User: A methionine at the very start of the target's chain lies right in the binding site. The target is an Abi-like protein from Corynebacterium, possibly just one domain, and the binder is a 66-residue minibinder.

Target: MLVRNAMNGQLQEWNRRENGSPSWLLGAPASPLRNLTQGKRREALRRAQKSASNRSIHHPRYGAQITHDDALANTMFGMWKDILPNHDPDANPEKRENKNRVRMWEEALEAAFPHEVDPDGHTTYWRVAHLHLLRNRVSHMDSLLNVDVPDVIGDAFSLVGSIDPVLEQWLTGTSTVKEIYSIRPQ

Starting binder: MEEKEEKKEEEKEEFEILLYEFLLNIILLLFNSPVPPNDEEFKKIMKRLKKLIRELEKFVKKAKEE

Here is the predicted structure of the unmutated complex.
């Protein structure tokens, strides 16, 4: 919700400026967003159409065309990670895709995180990448032994704070989640 | 056999279940939400996160008292 919606809002505004339409998921967006998301956009549209075709006759939007929001709801976590600047240790900065990810950060996505000073997107990239790993582990109920859970929870809260510090404060108030994990029953 | 070992294992299992639920709800808050945005669903996620935080804090308080 928070990160996806913040990034989408900036992409809609960017595409409105570049291509005249905020609906970058429904039609072909301007480059480089088009090239970065082509396969993932097609898949999101396919999943949204399938979901719409399975609606009951009692659904408020039964028979309706899918919207940008329908497609947005069907985007994969990995797409949102893969449009951020690539800071993997073995990333080739001269690869066209990686240059395009830097351009999207500079032109649109940095503004989604206004409460973080992160000019090259390094901090945001790694927070999202760690959360993607955690999400995969938790979703498959895999072992967390090789995941630094307290640090990933910290990444989550810091990512919220980079978007909305008041919401971060509300979530973390008197929270001791890092301490709780360090003293968990053995 | 030992009551202490059985109780310790039950506490570990309960803590892990709470931790997994907390992590799933954090992921839901950040990346998975109903569309269009729904204030009621957002409020439900936030309320559940607060409840899970309170339950996890009980483990910290109990551990410190021992």
């Amino acid at each position: 919700m928070l990160v996806r919606n913040a990034m989408n809002g900036q992409l809609q505004e960017w595409n409105r400026r570049e291509n005249g339409s905020p609906s970058w998921l429904l039609g072909a967006p301007a480059s480089p967003l088009r090239n970065l998301t082509q396969g993932k956009r097609r898949e999101a549209l396919r999943r949204a159409q399938k979901s719409a075709s399975n609606r009951s006759i009692h659904h408020p939007r039964y028979g309706a065309q899918i919207t940008h929001d329908d497609a947005l709801a069907n985007t994969m976590f990995g797409m949102w990670k893969d449009i951020l600047p690539n800071h993997d240790p073995d990333a080739n900065p001269e690869k066209r895709e990686n240059k395009n990810r830097v351009r999207m950060w500079e032109e649109a996505l940095e503004a989604a995180f206004p409460h973080e000073v992160d000019p090259d997107g390094h901090t945001t990239y790694w927070r999202v990448a760690h959360l993607h790993l955690l999400r995969n582990r938790v979703s498959h109920m895999d072992s967390l032994l090789n995941v630094d859970v307290p640090d990933v929870i910290g990444d989550a809260f810091s990512l919220v704070g980079s978007i909305d510090p008041v919401l971060e404060q509300w979530l973390t108030g008197t929270s001791t989640v890092k301490e709780i994990y360090s003293i968990r029953p053995q | 056999m030992e009551e202490k070992e059985e109780k310790k294992e039950e506490e570990k299992e309960e803590f892990e279940i709470l931790l997994y639920e907390f992590l799933l709800n954090i992921i839901l808050l950040l990346f998975n939400s109903p569309v269009p945005p729904n204030d009621e669903e957002f409020k439900k996620i936030m309320k559940r996160l607060k409840k899970l935080i309170r339950e996890l804090e009980k483990f910290v308080k109990k551990a410190k008292e021992e």

How do they meet?

Reply: All structures and binding effects here are computed, not measured. The binder's two helices lie against a largely helical, hydrophobic surface, and the end of helix 1 forms backbone hydrogen bonds with the target's Met1 through Arg4.

User: What does F22L/L30K do to the binder?

Reply: In helix 1, Phe22 rests on the target's Ile153, Phe157 and Val177, while Leu30 makes backbone bonds to that opening segment and touches Leu2, Val3, Leu131 and Ala156. Computed binding goes down, so the starting design remains the current lead. No reliable pose emerges. Putting a charge among hydrophobic residues is a plausible cause, though either replacement could contribute.

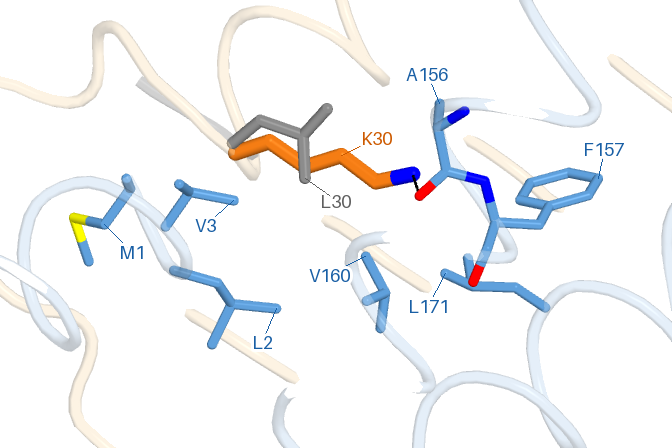
L30K near the target's Leu2, Val3 and Ala156, with the old side chain gray, the new one orange and target residues blue. Here and below, any dashes link polar atoms that lie close in one sampled model; only those that persist from model to model count as bonds in the text.

User: And A63F?

Reply: Ala63, in helix 2, only grazes the target's Ile183. The replacement is predicted to be harmless, but brings no clear gain and is not kept. Phenylalanine reaches the target's Pro185, a peripheral contact that seems to add little.

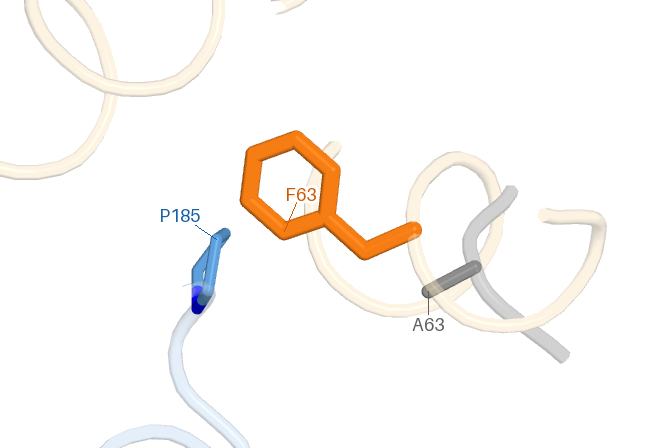
A63F beside the target's Pro185, with the old binder overlaid on the new pose.

User: What about N32G?

Reply: Asn32, in the connecting loop, brushes the target's Met1 and Arg4. The modelled interaction gets stronger, making this the current lead. Gly32 hydrogen-bonds to both through its backbone, probably because glycine allows a turn that other residues find awkward.

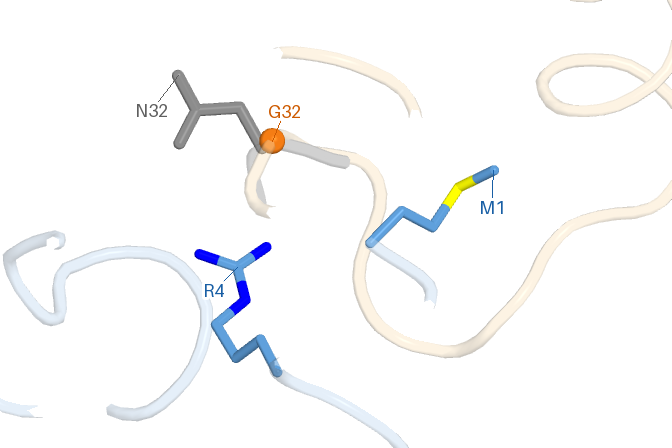
N32G with the target's Met1 and Arg4.

User: How does P37N/M46L fare?

Reply: The loop's Pro37 touches the target's Asn5, and Met46 in helix 2 lies against Trp170 and Leu171. The pair is predicted to be helpful and is carried forward. Asn37 has no consistent partner here, while Leu46 meets the target's Leu167 and Trp170. Leucine may fit that hydrophobic patch better, but the two effects cannot be separated.

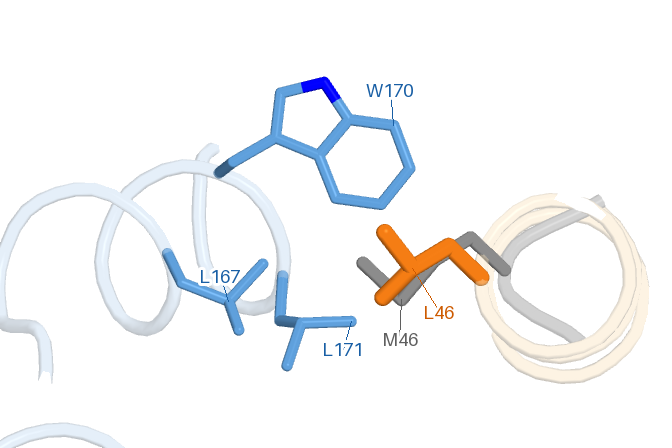
M46L among the target's Leu167, Trp170 and Leu171.

User: What happens with F31V/F42Y?

Reply: Phe31, ending helix 1, nestles against the target's Val3, Phe77 and Val128, and Phe42 in helix 2 touches Met1. The modelled interaction gets weaker, and both replacements are dropped. Tyr42 touches the target's Met1 and Leu2. Val31 keeps Phe77 and reaches Arg135 but loses both valines, suggesting an underfilled pocket.

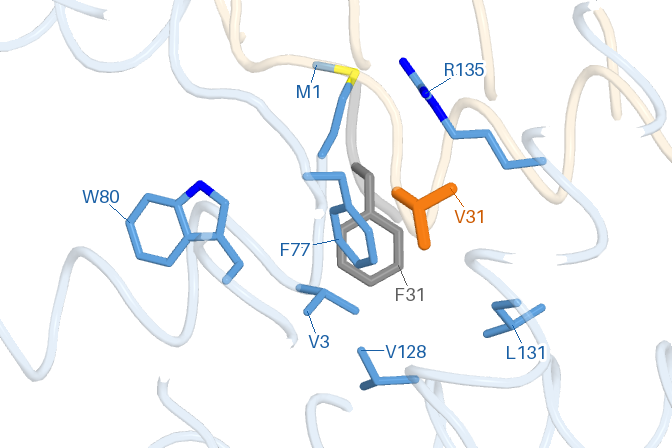
F31V with the target's Val3, Phe77, Val128 and Arg135.

User: And F22Y/I53E?

Reply: Phe22 sits on the target's Ile153 and Phe157, while Ile53 in helix 2 hardly reaches Leu171. Computed binding goes up, and the current lead takes both. Tyr22 shifts to the target's Val177, and Glu53 hydrogen-bonds to Ser175 and the backbone of Thr176. A carboxylate plausibly suits this polar stretch, though tyrosine may share the credit.

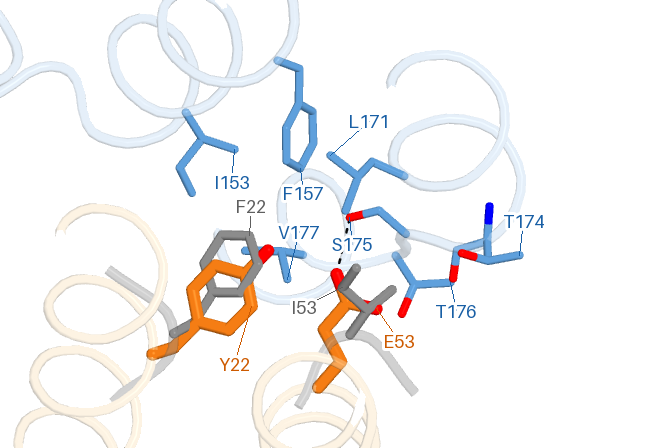
I53E and F22Y near the target's Phe157, Ser175, Thr176 and Val177.

User: What comes of L29M/L30D?

Reply: Both leucines make backbone bonds to the target's opening segment, and Leu30 also touches Val3 and Ala156. This pair is predicted to be harmful and is set aside. Met29 reaches the target's Val160 and Leu171 but loses its bond to Met1; Asp30 loses Ala156 and its bonds to Val3 and Arg4. Charge again seems ill suited here.

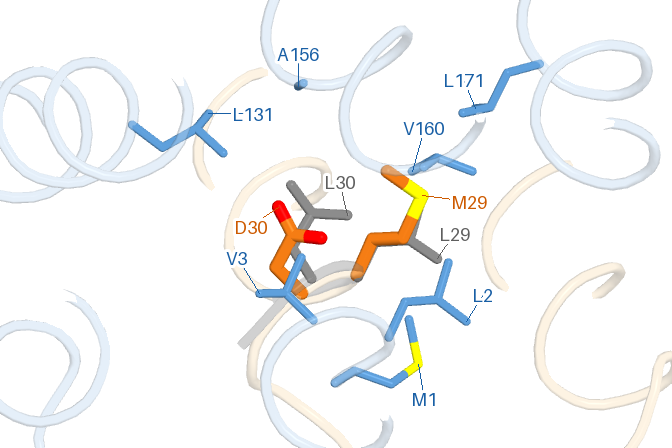
L30D and L29M with the target's Met1, Leu2, Val3 and Ala156.

User: How about K12I/F42V?

Reply: Lys12, in helix 1, skims the target's Pro185, and Phe42 contacts Met1 and Leu167. The modelled interaction strengthens, giving a new current lead. Ile12 settles against the target's Pro185 and Gln186, while Val42 retains only Met1. The added packing at position 12 may explain the gain, but neither replacement appears alone.

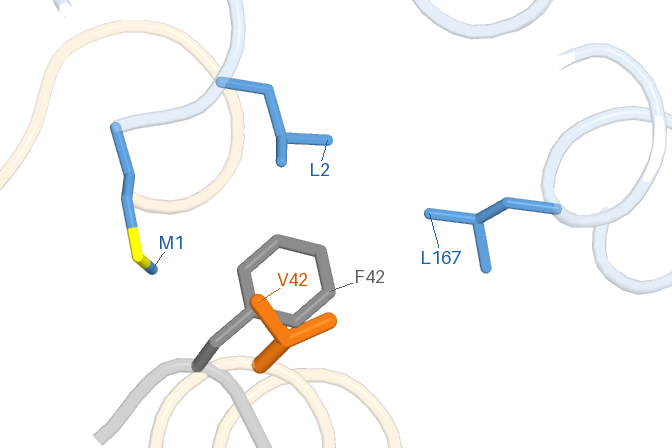
F42V near the target's Met1, Leu2 and Leu167.

User: What does V35Y/E53Q do?

Reply: The loop's Val35 touches the target's Asp69, Leu72 and Ala73, and Glu53 bonds to Ser175 and Thr176. Down goes computed binding, so neither stays. Tyr35 makes only glancing contacts, and Gln53 trades those bonds for one to the target's Thr174 backbone. Either the lost packing or the altered bonding could be responsible.

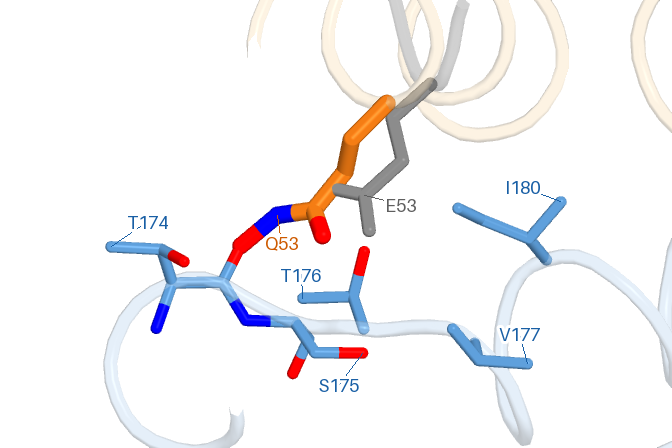
E53Q along the target's Thr174, Ser175 and Thr176.

User: And L23G?

Reply: Leu23, in helix 1, sits among the target's Leu134, Val138, Val149 and Ile153. The modelled interaction gets much weaker, and leucine stays. Glycine scarcely touches the target's Leu134 and Ile153, probably leaving a cavity, and it may also loosen the helix.

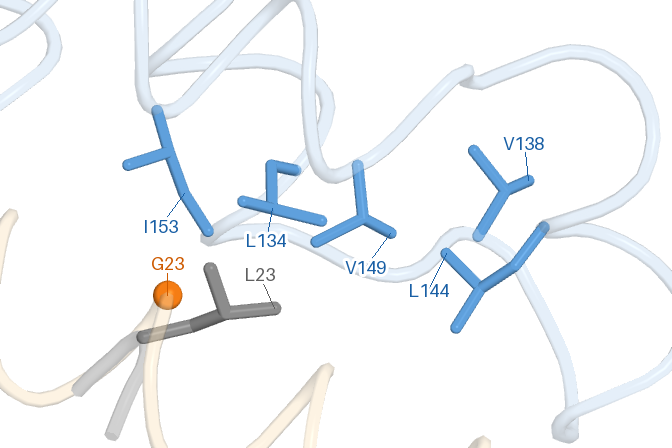
L23G among the target's Leu134, Val138, Val149 and Ile153.

User: What about N37L?

Reply: In the current lead, Asn37 touches and hydrogen-bonds to the target's Asn5. The replacement is predicted to be harmful and is discarded. Leu37 touches the target's Met1 instead, which apparently does not make up for the lost polar contact.

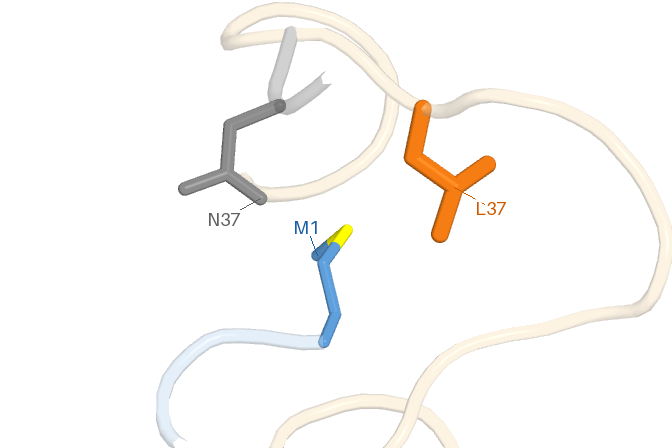
N37L beside the target's Met1, with the old binder overlaid on the new pose.

User: How does L30V/G32W turn out?

Reply: Leu30 and Gly32 both make backbone bonds to the target's opening segment, with Leu30 also against Val3 and Ala156. Computed binding drops sharply, leaving the current lead in place. Trp32 reaches the target's Arg4, Met76, Phe77 and Trp80, but the pose shifts, and Val30 keeps only its backbone bond to Val3. Several bonds to Met1 vanish, which likely outweighs the new packing.

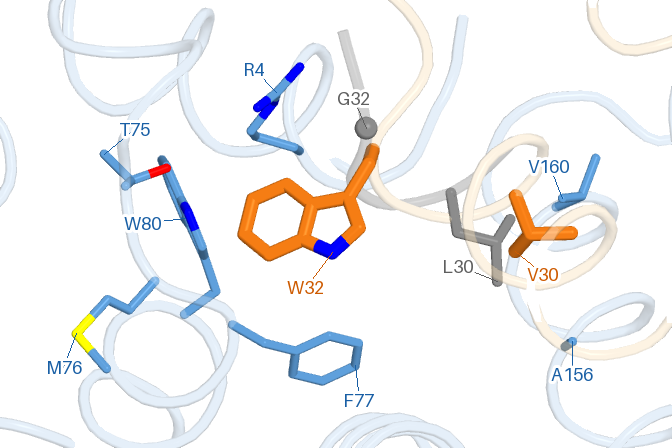
L30V and G32W with the target's Arg4, Phe77, Trp80 and Ala156.

User: And L29F/L30I?

Reply: Besides their backbone bonds, Leu29 touches the target's Leu2, and Leu30 touches Val3 and Ala156. The pair is predicted to be very harmful and is not adopted. Phe29 moves to the target's Leu171, Ile30 contacts Ala156, Phe157 and Val160, and both lose backbone bonds. Shape seems to matter as well as hydrophobicity, perhaps because isoleucine, like valine, branches close to the backbone.

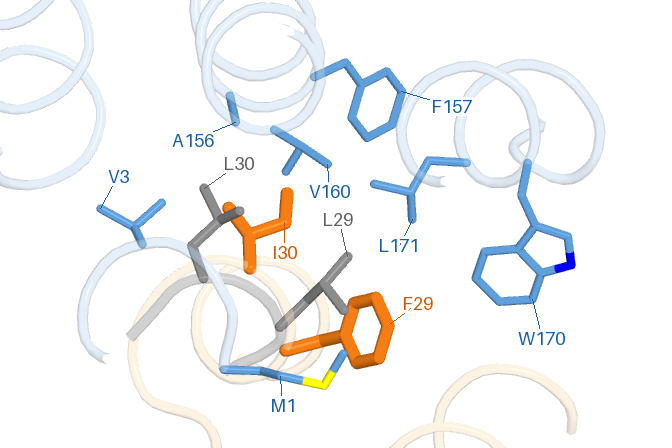
L30I and L29F with the target's Met1, Val3, Ala156 and Leu171.

User: What happens with N37M/L46T?

Reply: Asn37 bonds to the target's Asn5, and Leu46 covers Leu167 and Trp170. The modelled interaction weakens, so the current lead holds. Met37 swaps the target's Asn5 for Met1, as leucine does, and the smaller, more polar Thr46 loses Leu167. Both losses may count.

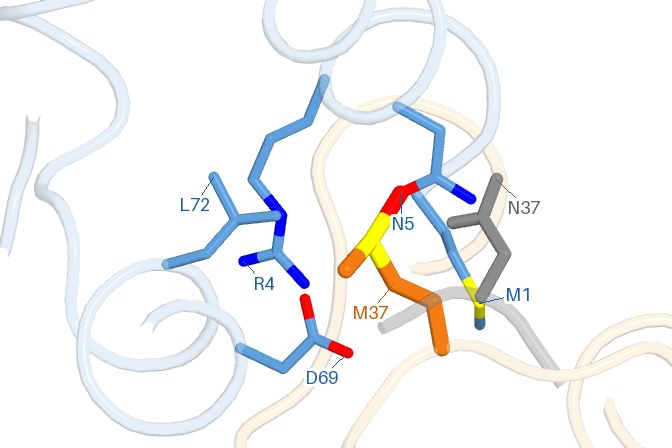
N37M near the target's Met1 and Asn5, with the old binder overlaid on the new pose.

User: How about Y20A/F59I?

Reply: Tyr20, in helix 1, touches the target's Val138, Met141 and Leu144 and bonds to the Asp142 backbone. Phe59, in helix 2, rests on the target's Pro185. Computed binding goes up, and this becomes the current lead. Both new residues make only faint contact, so their own contacts do not explain the gain. Helix 1 may settle differently, since Leu19, Leu23 and Ile27 pick up the target's Val149, Leu144 and Leu134, respectively.

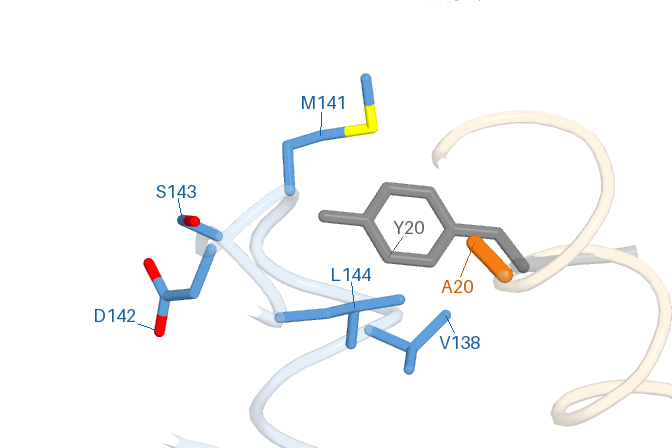
Y20A near the target's Val138, Met141, Asp142 and Leu144.

User: Which design is best overall?

Reply: That one, carrying K12I/Y20A/F22Y/N32G/P37N/F42V/M46L/I53E/F59I. Its modelled interaction is far stronger than the starting design's, and its interface is confidently predicted.

Final binder: MEEKEEKKEEEIEEFEILLAEYLLNIILLLFGSPVPNNDEEVKKILKRLKKLERELEKIVKKAKEE

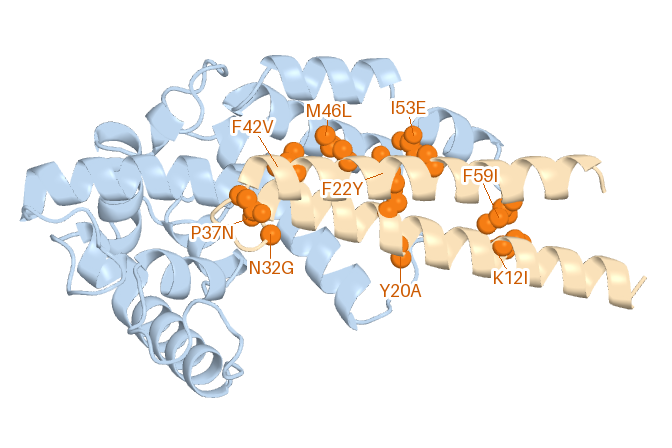
The final complex, with the target pale blue, the binder pale orange and side chains that differ from the start as orange spheres.

User: So what does this target want?

Reply: The predictions favor backbone pairing with the target's Met1, Leu2 and Val3, supplied by binder leucines at 28 to 30 and glycine at 32. They favor hydrophobic packing alongside it: Leu23 against the target's Leu134 and Ile153, Phe31 against Phe77 and Val128, and Leu46 against Leu167 and Trp170. Polar partners suit the target's Ser175 and Thr176, where the binder places Glu53. Asparagine at 37 fares better than leucine, although its bond to the target's Asn5 is absent from the final model.

The predictions argue against emptying position 23 and, less certainly because those replacements come in pairs, against charge or early branching at 30, a small residue at 31 and bulk at 32. Positions 20 and 59 do not appear to need large aromatic rings.